# Varying an antibody Fv against the PABC domain

The target is the PABC domain of the cytoplasmic and nuclear polyadenylate-binding protein from Schizosaccharomyces pombe.

Target sequence: PERFTAADLAAVPEESRKQVLGELLYPKVFVREEKLSGKITGMLLEMPNSELLELLEDDSALNERVNEAIGVLQEFVD

Starting Fv, numbered sequentially along each chain: VH: QVQLVQSGAEVKKPGASVKVSCKASGYSLLLSIIHWVRQAPGQGLEWMGYIFPALDYTKYNEKFRGKATMTSDTSASTAYMELSSLRSDDTAVYYCARQESMTESMDYWGQGTTVTVSS VL: DIVMTQSPSTLSASVGDRVTITCKASQDIIFMLAWYQQKPGKAPKLLISDASTLQSGVPSRFSGSGSGTEFTLTISSLQPDDFATYFCQQAYDLQTTFGQGTKLEIK

Predicted complex (target, then binder):
Amino acid sequence: PERFTAADLAAVPEESRKQVLGELLYPKVFVREEKLSGKITGMLLEMPNSELLELLEDDSALNERVNEAIGVLQEFVD
Amino acid sequence: QVQLVQSGAEVKKPGASVKVSCKASGYSLLLSIIHWVRQAPGQGLEWMGYIFPALDYTKYNEKFRGKATMTSDTSASTAYMELSSLRSDDTAVYYCARQESMTESMDYWGQGTTVTVSS
Amino acid sequence: DIVMTQSPSTLSASVGDRVTITCKASQDIIFMLAWYQQKPGKAPKLLISDASTLQSGVPSRFSGSGSGTEFTLTISSLQPDDFATYFCQQAYDLQTTFGQGTKLEIK
Repeated sequence: PERFTAADLAAVPEESRKQVLGELLYPKVFVREEKLSGKITGMLLEMPNSELLELLEDDSALNERVNEAIGVLQEFVD
Repeated sequence: QVQLVQSGAEVKKPGASVKVSCKASGYSLLLSIIHWVRQAPGQGLEWMGYIFPALDYTKYNEKFRGKATMTSDTSASTAYMELSSLRSDDTAVYYCARQESMTESMDYWGQGTTVTVSS
Repeated sequence: DIVMTQSPSTLSASVGDRVTITCKASQDIIFMLAWYQQKPGKAPKLLISDASTLQSGVPSRFSGSGSGTEFTLTISSLQPDDFATYFCQQAYDLQTTFGQGTKLEIK
């Protein structure tokens, strides 16, 4: 399906939900920031699952969160 | 369970080409980056490039640009790497490996395809 | 390119020994380092990701540590199955690179 819903996530065992959400987010993060995209995705997964579901459907919100994560990572690299 | 199965060994003459396949099962090929890594006899591991089928995107190690071509057929769950204008120093084992998205480590590897180039 | 340098190149040890393999990166890679085990004629096997996270099914005698530019793989009590070649890999840049390998041989 084109859209991943809260019902779809509820069908996933609880211990696997972050992994599934991460796999769905990774290509979207990759398009915006190829370098460190795995780390950025991992940082985003610390957010509540309900918020992550919203990011999957809202590119503007996702971009904002990605930019915040890049800022954090640049402090470690620098 | 995740598995990557590669095509069989190839013996080629200089100047020929070879296409190695890597069939994925137990997960969707579309969702993960597939890396290609070579290992010459007695040598270490050398990264060649990757393909990201979801984005129809490839990235090559500059050393192999023009030598290697990476493609995928998601309906067949198969990634491919073609090597052109083979030389004797292209003799190696070629591996495909799946990238785990968050750690970006290679969590599953194909069994390897030996390509031997001899005159 | 990020250069990964392993030491030693060859390590001779006995069953039961504690062994340590080091990997140095040419630049800060935070903790984005993986360790692989490879036996002759076989594909590499992922042991550790993110410097210290042990992969499922890997014996607890394996451990990893380090951050920044220096990393170690430790085997606390060497077993016969552990004689192999070990590679580190930086996962910081998708144009990834491997260390040259450390061959762990029976003494």

Every structure and outcome here comes from computational prediction, and none has been confirmed by experiment.

## 1. VL D50W

VL D50W seems to leave predicted affinity intact. Neither aspartate nor tryptophan makes a steady contact with the target from this CDR-L2 position, which may be why such a different side chain matters so little. The starting design remains the template, the best design so far and the one on which the next is built.

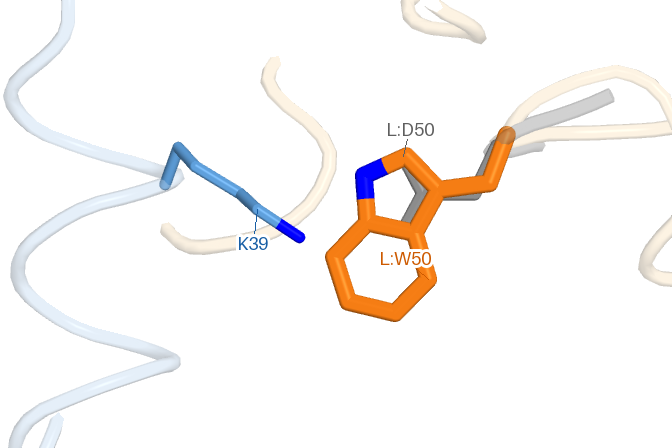
VL D50W beside target Lys39, with the old side chain in gray, the new one in orange and the target in blue. The close-ups each come from a single predicted structure, whose polar contacts are dashed; some don't hold up in repeat predictions, and the text doesn't count them.

## 2. VH Y50H and S101L

The thing to know about VH Y50H with S101L is that the pair slightly strengthens the modelled interaction. In CDR-H2, His50 gives up the tyrosine's contact with target Phe30 and its hydrogen bond to target Glu34. In CDR-H3, Leu101 keeps the serine's contact with target Tyr26 and also reaches Glu23, one helical turn away.

The larger leucine may cover enough of the helix to offset the loss, but the two effects cannot be separated. Both mutations enter the template.

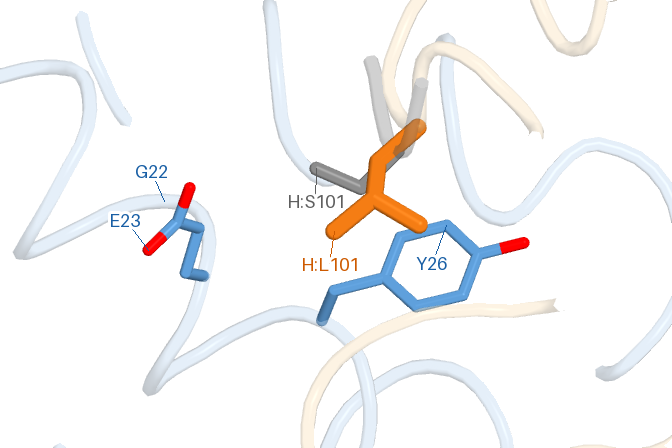
VH S101L with target Gly22, Glu23 and Tyr26.

## 3. VH I33L

Here's what VH I33L does to this binder: it sharply lowers predicted affinity. Ile33 in CDR-H1 rests against target Tyr26, and with leucine there, the complex can no longer be modelled reliably. The two side chains differ only in their branching, so shape probably matters here beyond simple hydrophobicity. The template keeps Ile33.

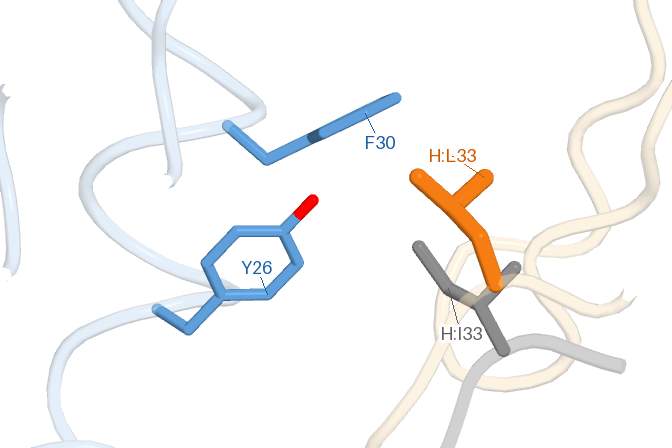
VH I33L with target Tyr26 and Phe30.

## 4. VL M32V

Checked in silico, VL M32V looks like an upgrade. Valine in CDR-L1 touches the same target residues as methionine, Leu36 and Lys39. Elsewhere, VH Glu104 gains a hydrogen bond to the backbone of target Lys39, while some VH contacts with target Tyr26 and Pro27 drop away. A shorter, less flexible side chain may let the Fv settle closer around Lys39. Val32 is carried forward.

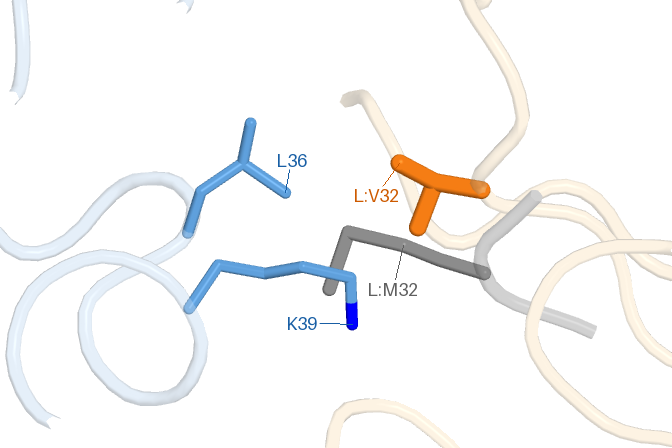
VL M32V with target Leu36 and Lys39.

## 5. VL D50T and A91F

VL D50T with A91F seems to diminish predicted affinity. In the current template, VL Asp50 forms a salt bridge with target Lys39, which neutral threonine cannot replace. In CDR-L3, Ala91 only grazes target Leu36, and the bulkier phenylalanine finds no lasting partner. Either the lost charge pair or the added bulk could be responsible, and neither mutation is kept.

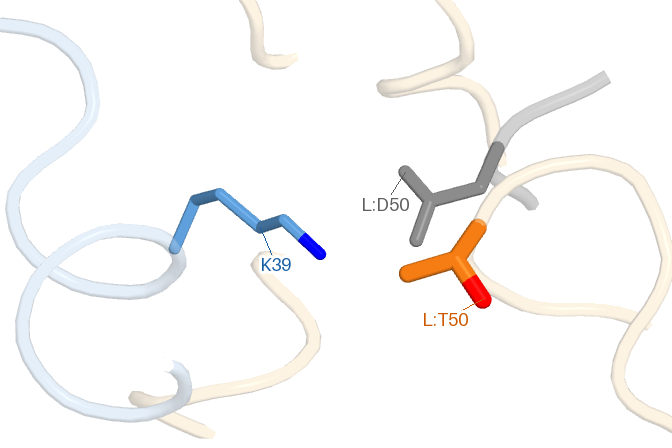
VL D50T with target Lys39.

## 6. VH M102E and E104N

The thing to know about VH M102E with E104N is that the pair greatly weakens the predicted interaction. Both sit in CDR-H3. Met102 lies against target Gly22 and Thr41, whereas Glu102 shifts to Gly42 and Leu45. Asn104 keeps the glutamate's hydrogen bonds to the target backbone at Gly38 and Lys39, and adds one at Lys35.

Hydrogen bonds alone therefore do not explain the result. Placing a charge against a nonpolar patch may be costly, as may removing one near Lys39. The template is unchanged.

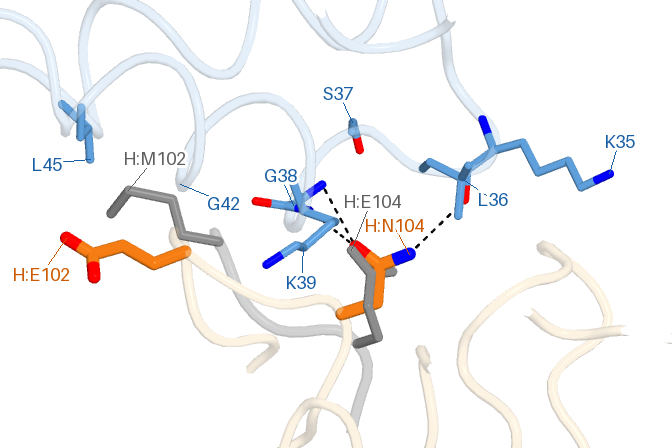
VH E104N and M102E with target Lys35, Leu36, Gly38, Lys39, Gly42 and Leu45.

## 7. VL F31D and L94Y

Here's what VL F31D and L94Y do together: they keep predicted affinity about the same. In CDR-L1, Asp31 replaces the ring's contact with target Lys39 with a salt bridge, but VL Asp50 loses its own bridge to that lysine. In CDR-L3, Leu94 lies against target Glu34 and Lys35, while Tyr94 only brushes Glu34, which now pairs with VH Lys59. The gains and losses plausibly cancel, and the template stays as it is.

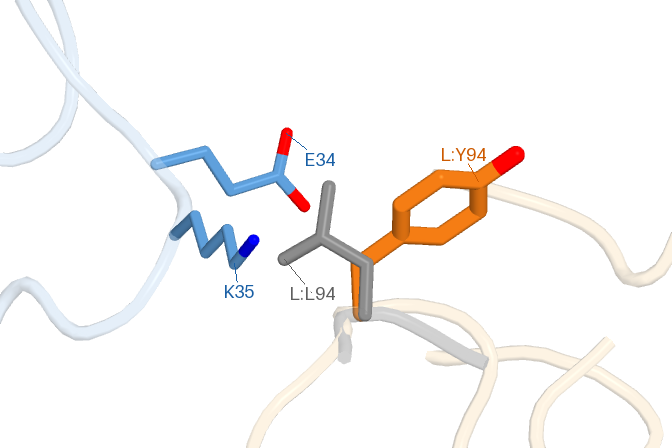
VL L94Y with target Glu34 and Lys35.

## 8. VH E100S

Checked computationally, VH E100S looks like a better binder. Glu100 in CDR-H3 hardly reaches target Gln19, and serine makes no consistent contact, so the local picture offers little explanation. Farther away, VH Ile33 picks up target Tyr26 and Phe30, and VH Phe52 picks up Pro27, although VH Met102 leaves Gly22 and Thr41. Removing a little-used charge may help VH seat against the target's aromatic residues. Ser100 joins the template.

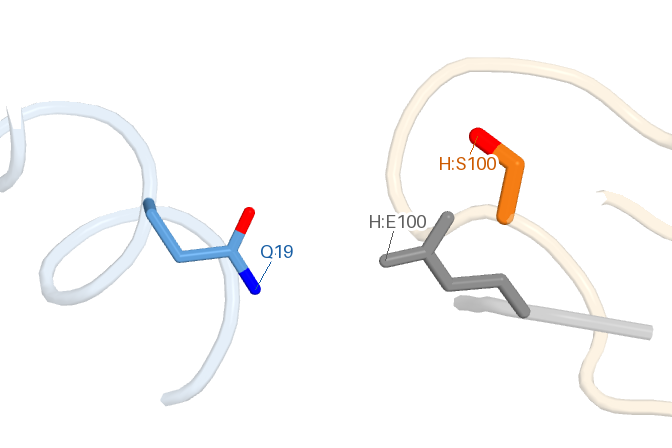
VH E100S with target Gln19.

## 9. VL Y92Q

VL Y92Q seems to diminish predicted affinity severely. Tyr92 in CDR-L3 lies against Lys35 and Leu36 in a target loop. The glutamine design has no dependable placement on the target, so its contacts cannot be interpreted. A broad ring probably covers the leucine and the lysine's hydrocarbon stem in a way that a flexible polar side chain cannot. Tyr92 stays.

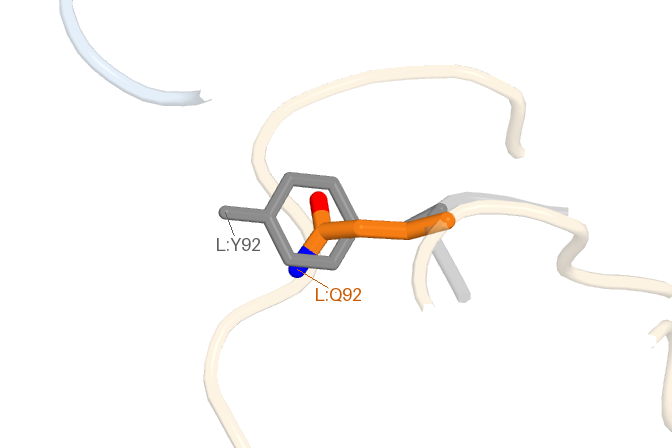
VL Y92Q, with the old binder laid onto the new pose and no target residue close enough to draw.

## 10. VL F31Y

The thing to know about VL F31Y is that it weakens the computed interaction. Phe31 touches target Lys39, Leu73 and Phe76, and tyrosine loses the Leu73 contact. The added hydroxyl may suit that nonpolar surface poorly. Aspartate is tolerated here in design 7, but it brings a salt bridge and comes with a second mutation. The template keeps Phe31.

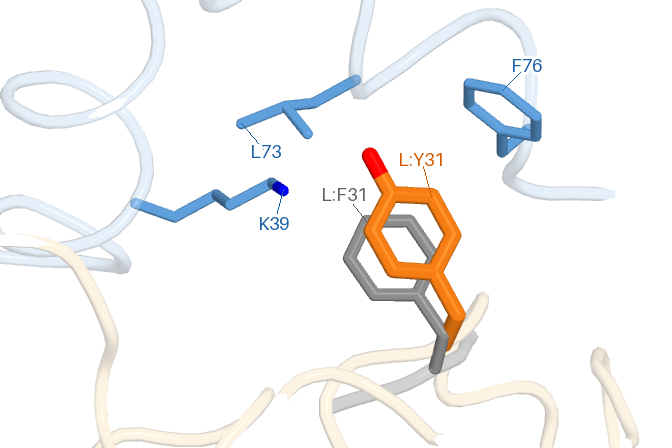
VL F31Y with target Lys39, Leu73 and Phe76.

## 11. VH L31H

Here's what VH L31H does to this binder: it leaves expected affinity essentially unchanged. Leucine and histidine both lean on target Glu23 from CDR-H1, suggesting that this contact does not depend on a purely hydrophobic side chain. Leu31 remains in the template.

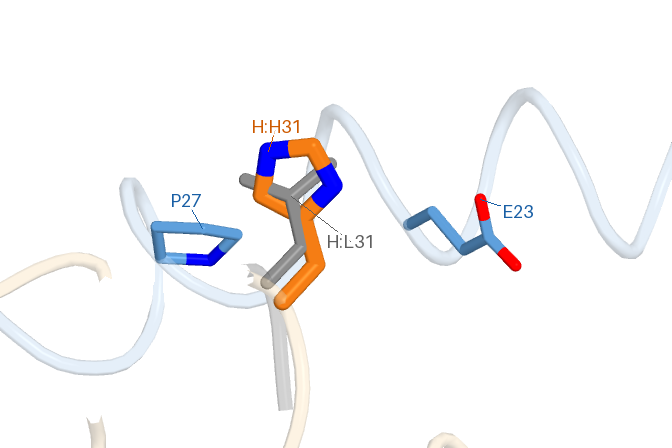
VH L31H with target Glu23 and Pro27.

## 12. VH E104L

Checked in silico, VH E104L looks like a major downgrade. Glu104 touches target Leu36 and hydrogen-bonds to the backbone of Gly38 and Lys39. Leucine still sits against those last two residues, but its side chain cannot form such bonds. VH contacts with target Phe30 and Val31 are also lost.

Gly38 and Lys39 lie near the start of a helix, where exposed backbone amides tend to favor a negative charge. That preference would also fit design 6, where neutral asparagine is part of a poorly ranked pair. Glu104 is retained.

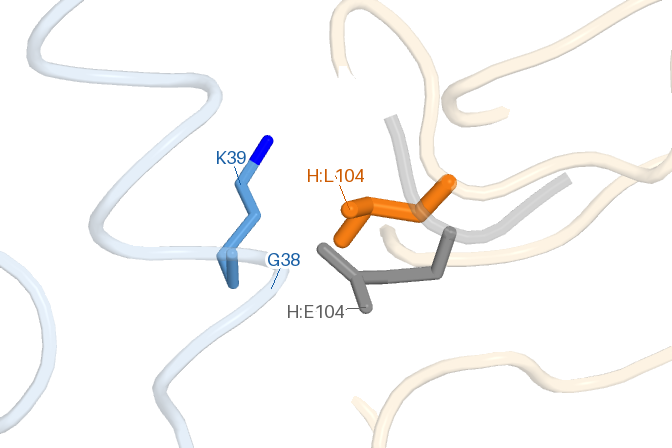
VH E104L with target Gly38 and Lys39, the old binder laid onto the new pose.

## 13. VH L55V and VL Y92D

VH L55V with VL Y92D seems to cut predicted affinity drastically. In the template, Leu55 in CDR-H2 meets target Phe30 and Val31, and VL Tyr92 covers target Lys35 and Leu36. The double mutant yields no trustworthy model of the complex. Design 9 makes the lost tyrosine a likely cause, though the shorter valine may contribute. Neither mutation is kept.

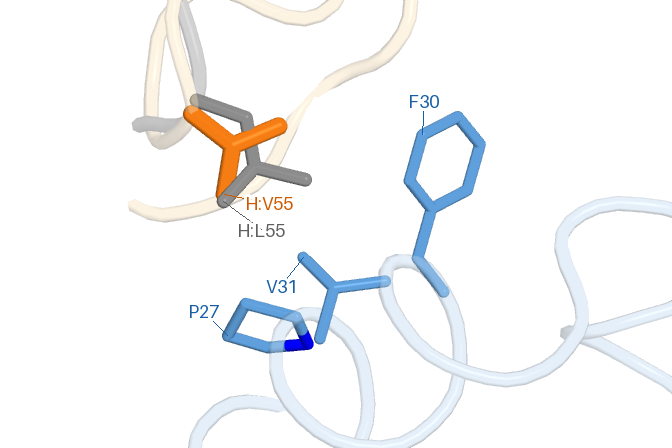
VH L55V with target Pro27, Phe30 and Val31.

## 14. VH F52N

The thing to know about VH F52N is that it leaves predicted binding strength about where it is. Phe52 in CDR-H2 spans target Tyr26, Pro27 and Phe30, whereas asparagine only skims Tyr26. VH Tyr57 also loses its hydrogen bond to target Glu34. Meanwhile, VH Tyr27 gains contacts with target Val12, Pro13 and Ser16, so a shifted pose may compensate. The template keeps Phe52.

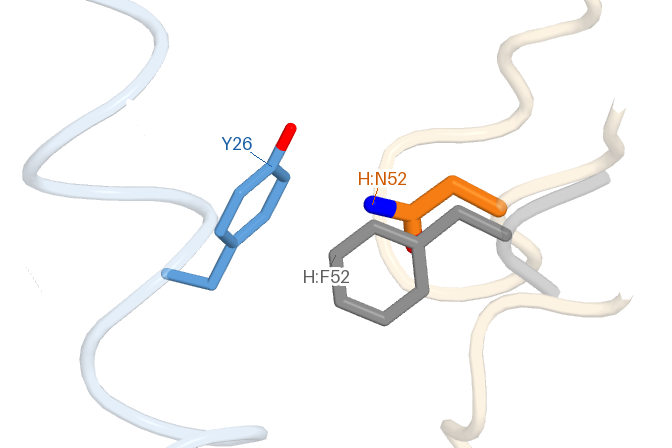
VH F52N with target Tyr26, the old binder laid onto the new pose.

## The best design overall

Design 8 ranks highest, carrying VH Y50H, E100S and S101L together with VL M32V. It is predicted to bind far better than the starting Fv, with moderate confidence in the modelled interface.

Final sequence: VH: QVQLVQSGAEVKKPGASVKVSCKASGYSLLLSIIHWVRQAPGQGLEWMGHIFPALDYTKYNEKFRGKATMTSDTSASTAYMELSSLRSDDTAVYYCARQSLMTESMDYWGQGTTVTVSS VL: DIVMTQSPSTLSASVGDRVTITCKASQDIIFVLAWYQQKPGKAPKLLISDASTLQSGVPSRFSGSGSGTEFTLTISSLQPDDFATYFCQQAYDLQTTFGQGTKLEIK

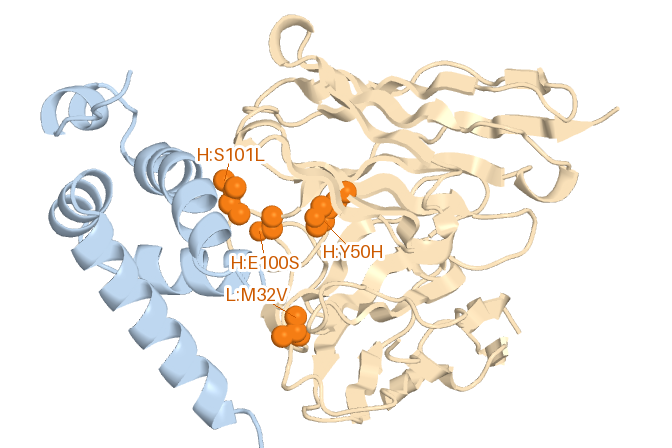
The final complex, with the target in pale blue, the binder in pale orange and the side chains that differ from the start as orange spheres.

## What this target wants from a binder

The predictions favor three side chains most strongly: isoleucine at VH 33 against target Tyr26 and Phe30, glutamate at VH 104 against the backbone of target Gly38 and Lys39, and tyrosine at VL 92 over target Lys35 and Leu36.

Around them, they favor a compact valine at VL 32, a small neutral serine at VH 100, and phenylalanine over tyrosine at VL 31. Hydrophobic residues at VH 101 and 102 and an aspartate at VL 50 facing target Lys39 also look useful, though that support comes only from paired mutations. VH 31 and 52 each tolerate a polar replacement.

The changes to avoid, on these predictions, are altering the branching at VH 33, removing the carboxylate at VH 104 and trading the ring at VL 92 for a smaller polar side chain.